Engineer: Which surface of the target does the binder cover? The target is a BetR N-terminal domain-containing transcription regulator from Nocardioidaceae, and the sequence may be just one domain.

Target sequence: MLVGMNTFHAAAEAVAGEVRAEMARQRKTQAELATILGTTTATAGRRLDGSVPFDVVELCMVAGWLGTSPDRFTATLPTVAAS

Starting binder: SRERRRLIEELIEVLEEELEEVSGEAAKVIREFIKMLKKYMGKSKKKVIRKIGKKAKKVQKAGLTDLALEVVPYVNEIIQQ

Analyst: The binder's third and fourth helices cover a largely hydrophobic patch. One side is the target's helix end at Thr35, Ile36 and Leu37, leading into a loop at Gly38. The other is a helical stretch bearing Val57, Cys60, Met61 and Trp65, with acidic Asp55 and Glu58 nearby. Every structure and outcome here is computed, not measured.

Engineer: What happens with I49N and R50L, in the third helix?

Analyst: Predicted affinity decreases. In the starting binder, Ile49 rests against the target's Ile36, and Arg50 hydrogen-bonds to its Thr35. The mutant cannot be placed reliably. Losing either a greasy contact or a hydrogen-bond donor could explain that.

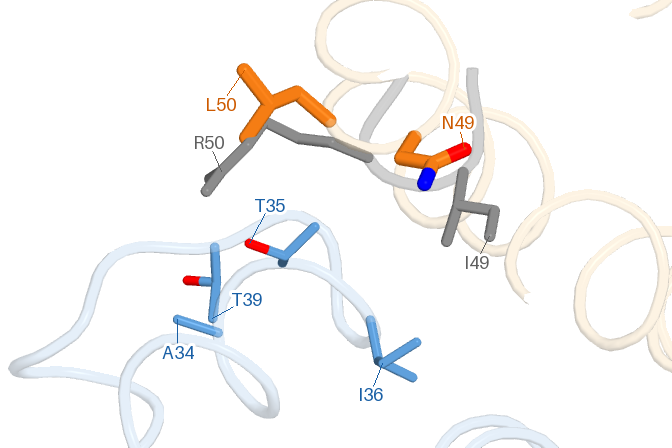
I49N and R50L near the target's Thr35 and Ile36, with old side chains gray, new ones orange and target residues blue. These views use one predicted model apiece and draw its polar contacts as dashes; a bond that most other predictions lack is treated as absent in the text.

Engineer: And Q80N, near the binder's C-terminus?

Analyst: Computed binding is essentially unchanged. Gln80 only grazes the target's Gly64, and the shorter asparagine makes no lasting contact, so there seems little to lose.

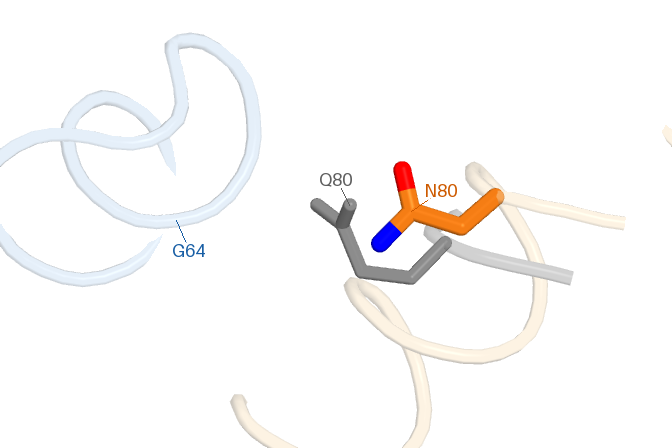
Q80N beside the target's Gly64.

Engineer: What about N76Y, in the fourth helix?

Analyst: That mutant is a poorer predicted binder, with an uncertain placement. Asn76 lies against the target's Gly64, where the helices may be too close to admit a ring.

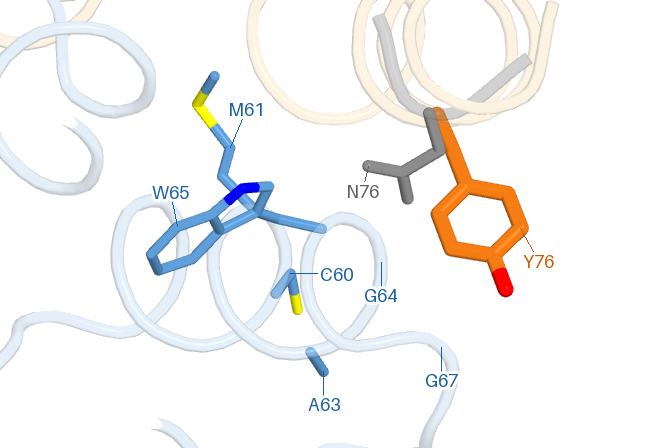
N76Y overlaid on the starting pose, near the target's Met61, Gly64 and Trp65.

Engineer: How does A68V fare?

Analyst: Predicted affinity is far lower. Ala68 touches the target's Val57, and with valine no dependable binding mode emerges. A branched side chain probably crowds that contact, and it also suits a helix less well.

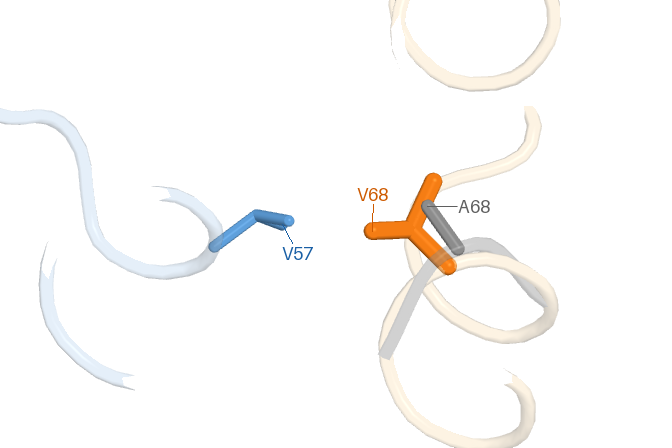
A68V overlaid on the starting pose, beside the target's Val57.

Engineer: What does G53A do in the third helix?

Analyst: It is predicted to bind better, and becomes the current lead. Gly53 only skims the target's Ile36, Leu37, Gly38 and Met61, whereas alanine nestles against Leu37 and Met61. The methyl group likely fills a small hydrophobic gap and may steady the helix.

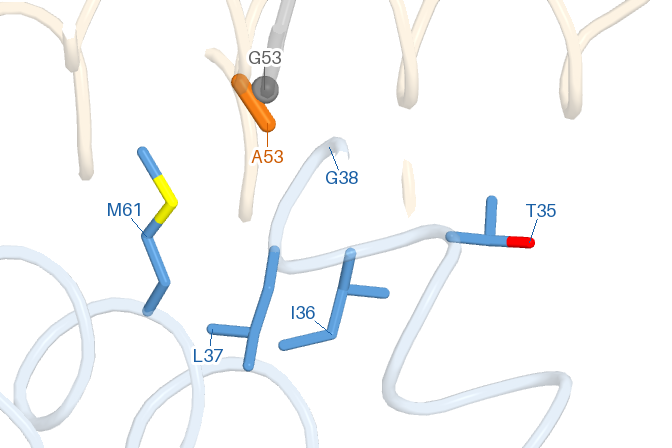
G53A among the target's Ile36, Leu37, Gly38 and Met61.

Engineer: With Ala53 in place, what about K54R?

Analyst: Predicted affinity stays about level, so Lys54 remains. Arginine sits more fully against the target's Gly38 than lysine does, but a hydrogen bond from the binder's Gln80 to the target's Gly64 backbone disappears. The changes may offset each other.

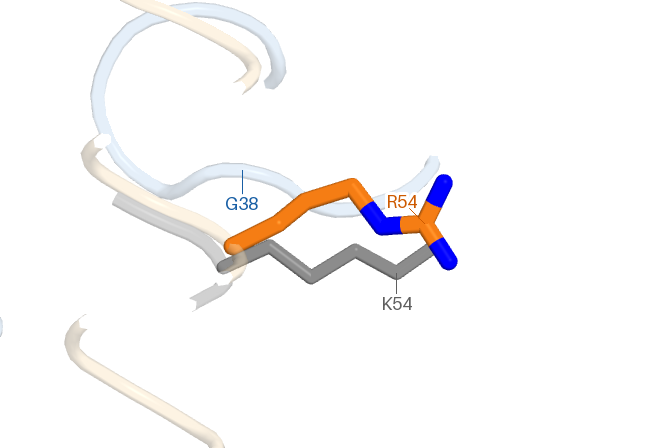
K54R beside the target's Gly38.

Engineer: And K46P together with V72A?

Analyst: Computed binding goes down sharply, and the pose becomes unreliable. In the current lead, Lys46 brushes the target's Thr35, while Val72 covers its Cys60 and Met61. Proline could distort the third helix and alanine offers less hydrophobic surface, but this pair cannot separate those effects.

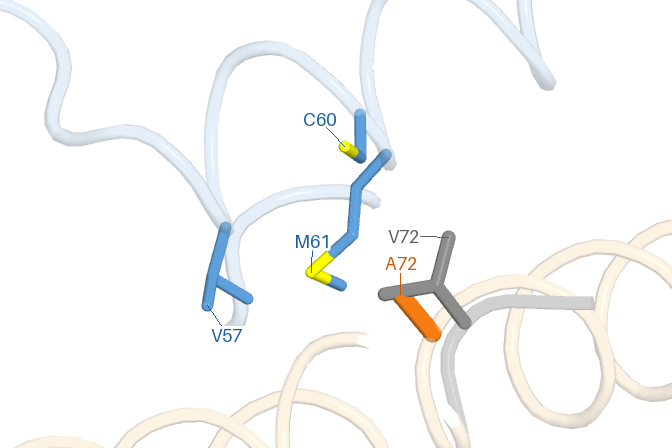
V72A near the target's Val57, Cys60 and Met61.

Engineer: What comes of I49V with A53L?

Analyst: The mutant is predicted to bind much worse, without a trustworthy pose. Valine shortens the side chain that meets the target's Ile36. Leucine may overfill the space by the target's Leu37 and Met61, where alanine fits.

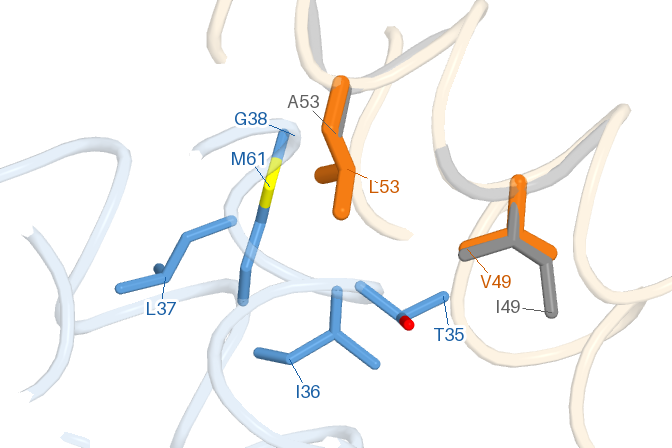
I49V and A53L overlaid on the lead's pose, near the target's Ile36, Leu37 and Met61.

Engineer: How about A53Y with A56H?

Analyst: Predicted affinity decreases steeply. Ala53 contacts the target's Met61 and Ala56 just reaches it, so both rings would point toward the same area. Crowding plausibly explains why no convincing complex forms.

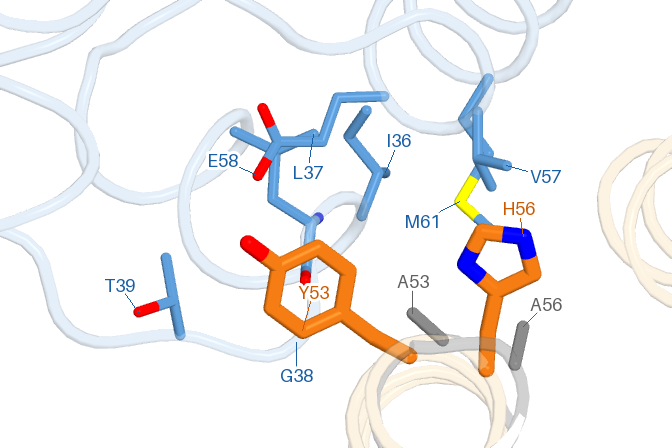
A53Y and A56H overlaid on the lead's pose, near the target's Leu37, Glu58 and Met61.

Engineer: And K46S with A53I?

Analyst: This is a far poorer predicted binder, again with no clear placement. Serine replaces a lysine that hardly reaches the target's Thr35, so bulk against its Leu37 and Met61 is the likelier cause. Each enlargement of Ala53 fits that reading, though each comes with another swap.

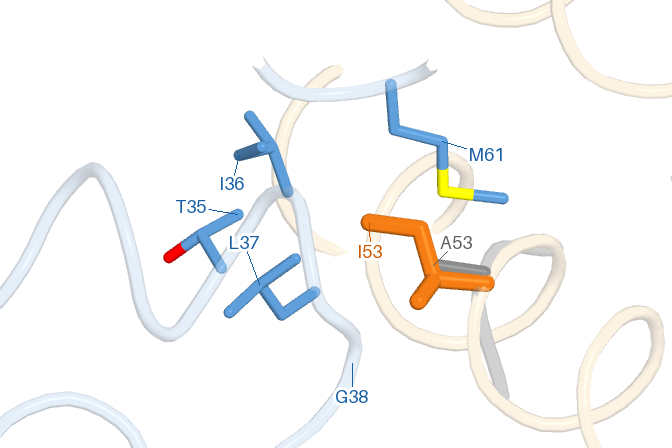
A53I overlaid on the lead's pose, near the target's Leu37, Gly38 and Met61.

Engineer: What do I49F and Q80Y do?

Analyst: Predicted affinity is much lower. Phe49 gives up isoleucine's contact with the target's Ile36 and only grazes Thr35. Tyr80 trades the hydrogen bond to the target's Gly64 backbone for contact with Trp65. The binder's Leu69 gains the target's Cys60, but Ala53 loses Leu37 and Ile79 loses Trp65. The rings seem to shift the binder at the expense of existing packing.

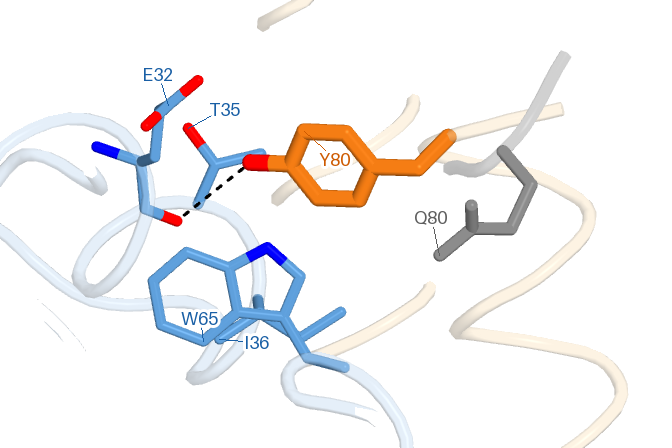
Q80Y near the target's Ile36 and Trp65, with the old binder overlaid on the new pose.

Engineer: What about V72F alone?

Analyst: Computed binding goes down a long way, leaving the pose in doubt. Val72 already lies against the target's Cys60 and Met61. Phenylalanine is suitably hydrophobic but probably too large.

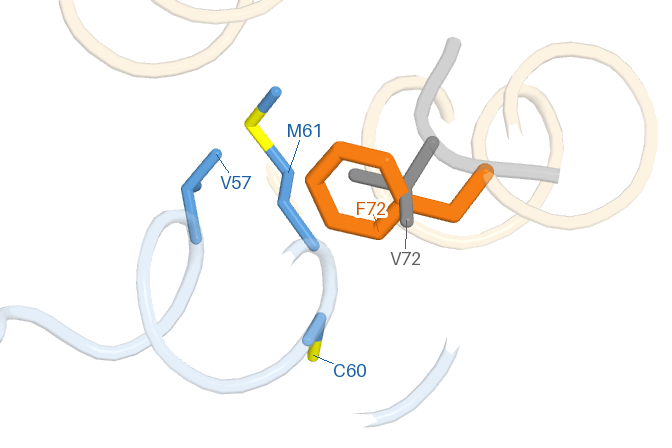
V72F near the target's Val57, Cys60 and Met61.

Engineer: And Q60N with I79Y?

Analyst: Predicted affinity increases, and both swaps enter the current lead. Asn60 keeps glutamine's contact with the target's Val57. Tyr79 keeps isoleucine's contacts with the target's Ile36 and Trp65 and adds a hydrogen bond to Trp65. That makes tyrosine an appealing explanation, but neither swap is isolated, and other contacts move too.

The binder's Lys57 and Asn76 gain hydrogen bonds to the target backbone at Leu37 and Met61 respectively, and its Leu69 reaches the target's Cys60. Lys57 loses its salt bridge to the target's Asp55, while the binder's Arg50 and Gln80 lose their bonds to the target backbone.

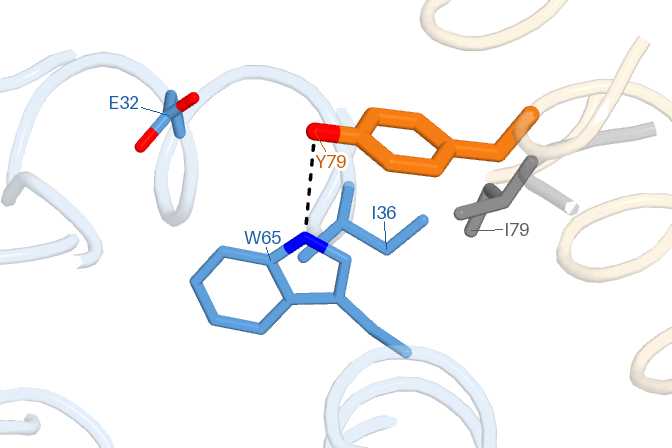
I79Y near the target's Glu32, Ile36 and Trp65.

Engineer: How does V72A do by itself on this lead?

Analyst: It is predicted to bind about equally well, so Val72 stays. Alanine keeps the target's Cys60 but loses Met61, and the binder's Asn76 and Tyr79 lose their hydrogen bonds. In apparent compensation, the binder's Pro73 meets the target's Cys60 and Arg50 bonds to the target's Thr39 backbone. This casts suspicion on K46P in the earlier pair, although that lead was different.

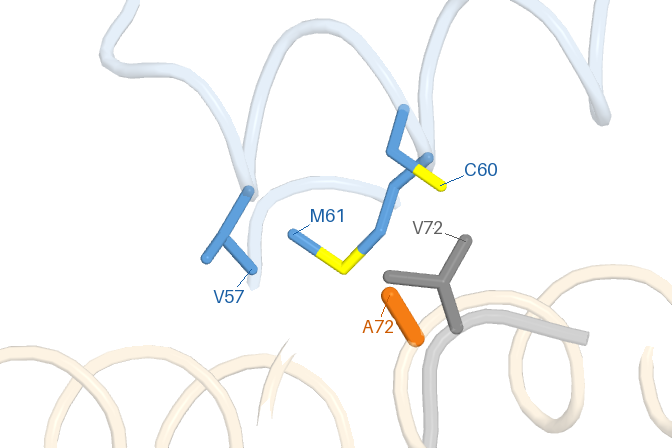
V72A beside the target's Val57, Cys60 and Met61.

Engineer: What about V72K with Q80E?

Analyst: Predicted affinity decreases greatly, and the binder has no settled position. Gln80 makes no lasting target contact in the current lead, so the likelier problem is a long, charged lysine where valine meets the target's hydrophobic Cys60 and Met61.

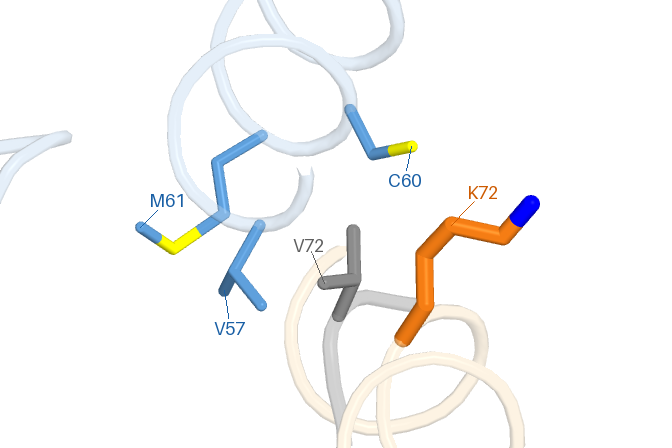
V72K overlaid on the lead's pose, near the target's Val57, Cys60 and Met61.

Engineer: And K57R with N76G?

Analyst: The mutant is a better predicted binder and takes over as the current lead. Like lysine, Arg57 lies along the target's Glu58 and Met61 and hydrogen-bonds to its Leu37 backbone. It also bonds to the Gly38 backbone, though the Glu58 salt bridge goes. Arginine's broad, donor-rich tip suits the exposed carbonyls at a helix end.

Gly76 gives up asparagine's contacts with the target's Met61 and Gly64, while the binder's Ala68 now meets the target's Val57. Removing a side chain may let the helix settle, so either swap could contribute.

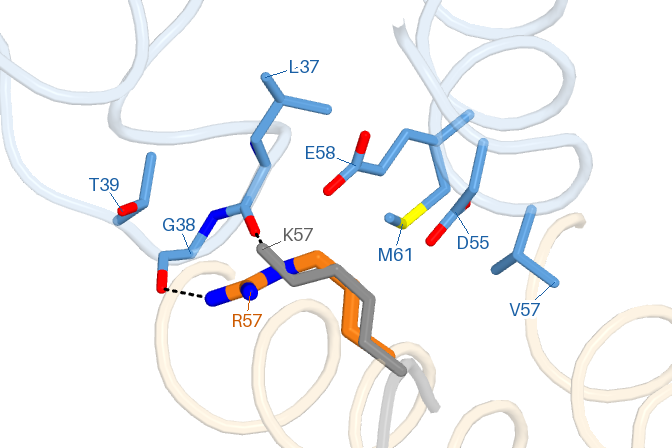
K57R near the target's Leu37, Gly38, Glu58 and Met61.

Engineer: What about L37A, in the binder's second helix, with V72A?

Analyst: Computed binding hardly moves, and neither swap is kept. The binder's position 37 has no stable target contact with either side chain. Ala72 again keeps the target's Cys60 and loses Met61. The binder's Tyr79 leaves the target's Ile36 but hydrogen-bonds to Lys28, perhaps an even trade.

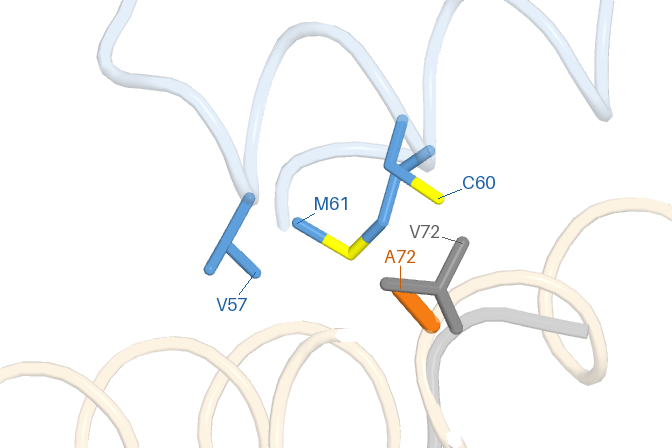
V72A shown with the target's Val57, Cys60 and Met61.

Engineer: And V72A with Y79A?

Analyst: Predicted affinity is lower. Ala72 now touches the target's Val57, Cys60 and Met61, but Ala79 scarcely reaches its Ile36 and Trp65, and tyrosine's hydrogen bond is gone. The binder's Ala53 and Arg57 also lose the target's Met61, and Arg57 exchanges its Gly38 bond for a Glu58 salt bridge. Since V72A is tolerated in the other recent mutants, losing the tyrosine is the probable cause.

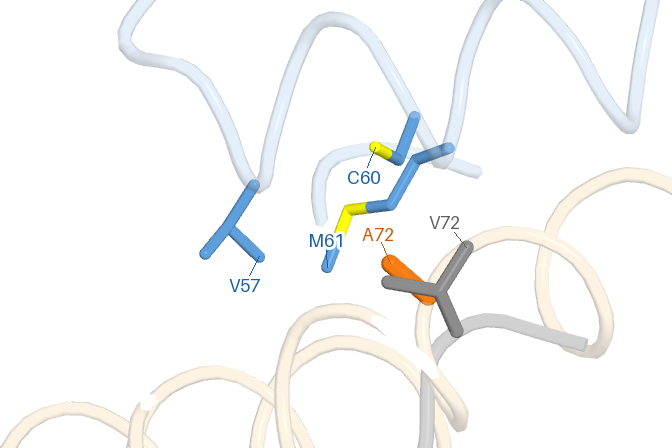
V72A close to the target's Val57, Cys60 and Met61.

Engineer: What does P73E do in the fourth helix?

Analyst: It is predicted to bind far worse. Neither proline nor glutamate holds a target contact here, so the contacts don't explain it. Proline might help shape the helix.

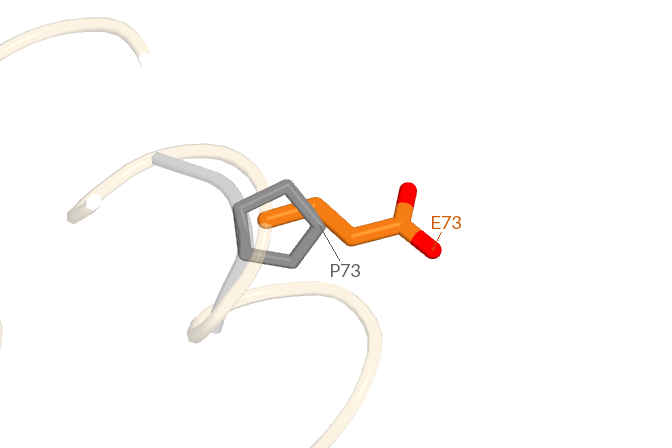
P73E, with no target residue close enough to be drawn.

Engineer: Which design comes out best overall?

Analyst: The one carrying G53A, K57R, Q60N, N76G and I79Y. Its predicted affinity is far higher than the starting binder's, and its interface is modelled with confidence.

Final binder: SRERRRLIEELIEVLEEELEEVSGEAAKVIREFIKMLKKYMGKSKKKVIRKIAKKARKVNKAGLTDLALEVVPYVGEIYQQ

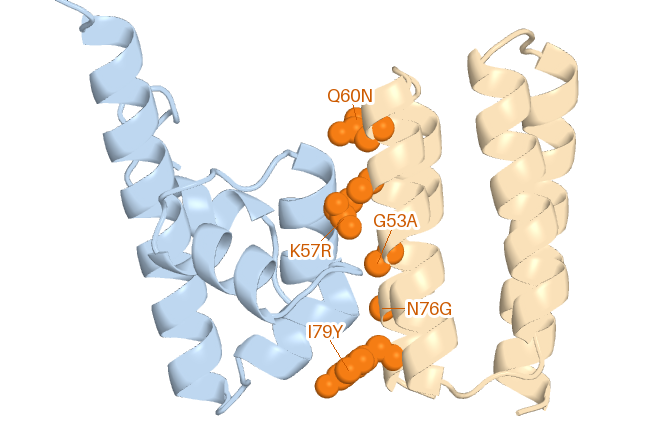
The final complex, with the target pale blue, the binder pale orange and side chains that differ from the start as orange spheres.

Engineer: So what does this target want from a binder?

Analyst: The predictions favor a close hydrophobic fit with hydrogen bonds around it. Binder position 53 suits alanine, against the target's Leu37 and Met61. Position 68 suits alanine too, beside the target's Val57, which the binder's Asn60 and Leu69 also touch. Position 72 accepts valine or alanine over the target's Cys60.

The binder's Ile49, Arg50 and Val75 cover the target's Thr35 and Ile36. Tyrosine at binder position 79 spans the target's Ile36 and Trp65, and arginine at 57 bonds to the target backbone at Leu37 and Gly38, though both arrive with partner swaps.

The predictions argue against enlarging the binder's Ala68, putting a ring at 72 or 76, or changing Pro73 to glutamate. Less certainly, because the evidence comes from pairs, they disfavor bulk at 53, charge at 72, proline at 46 and replacing Ile49.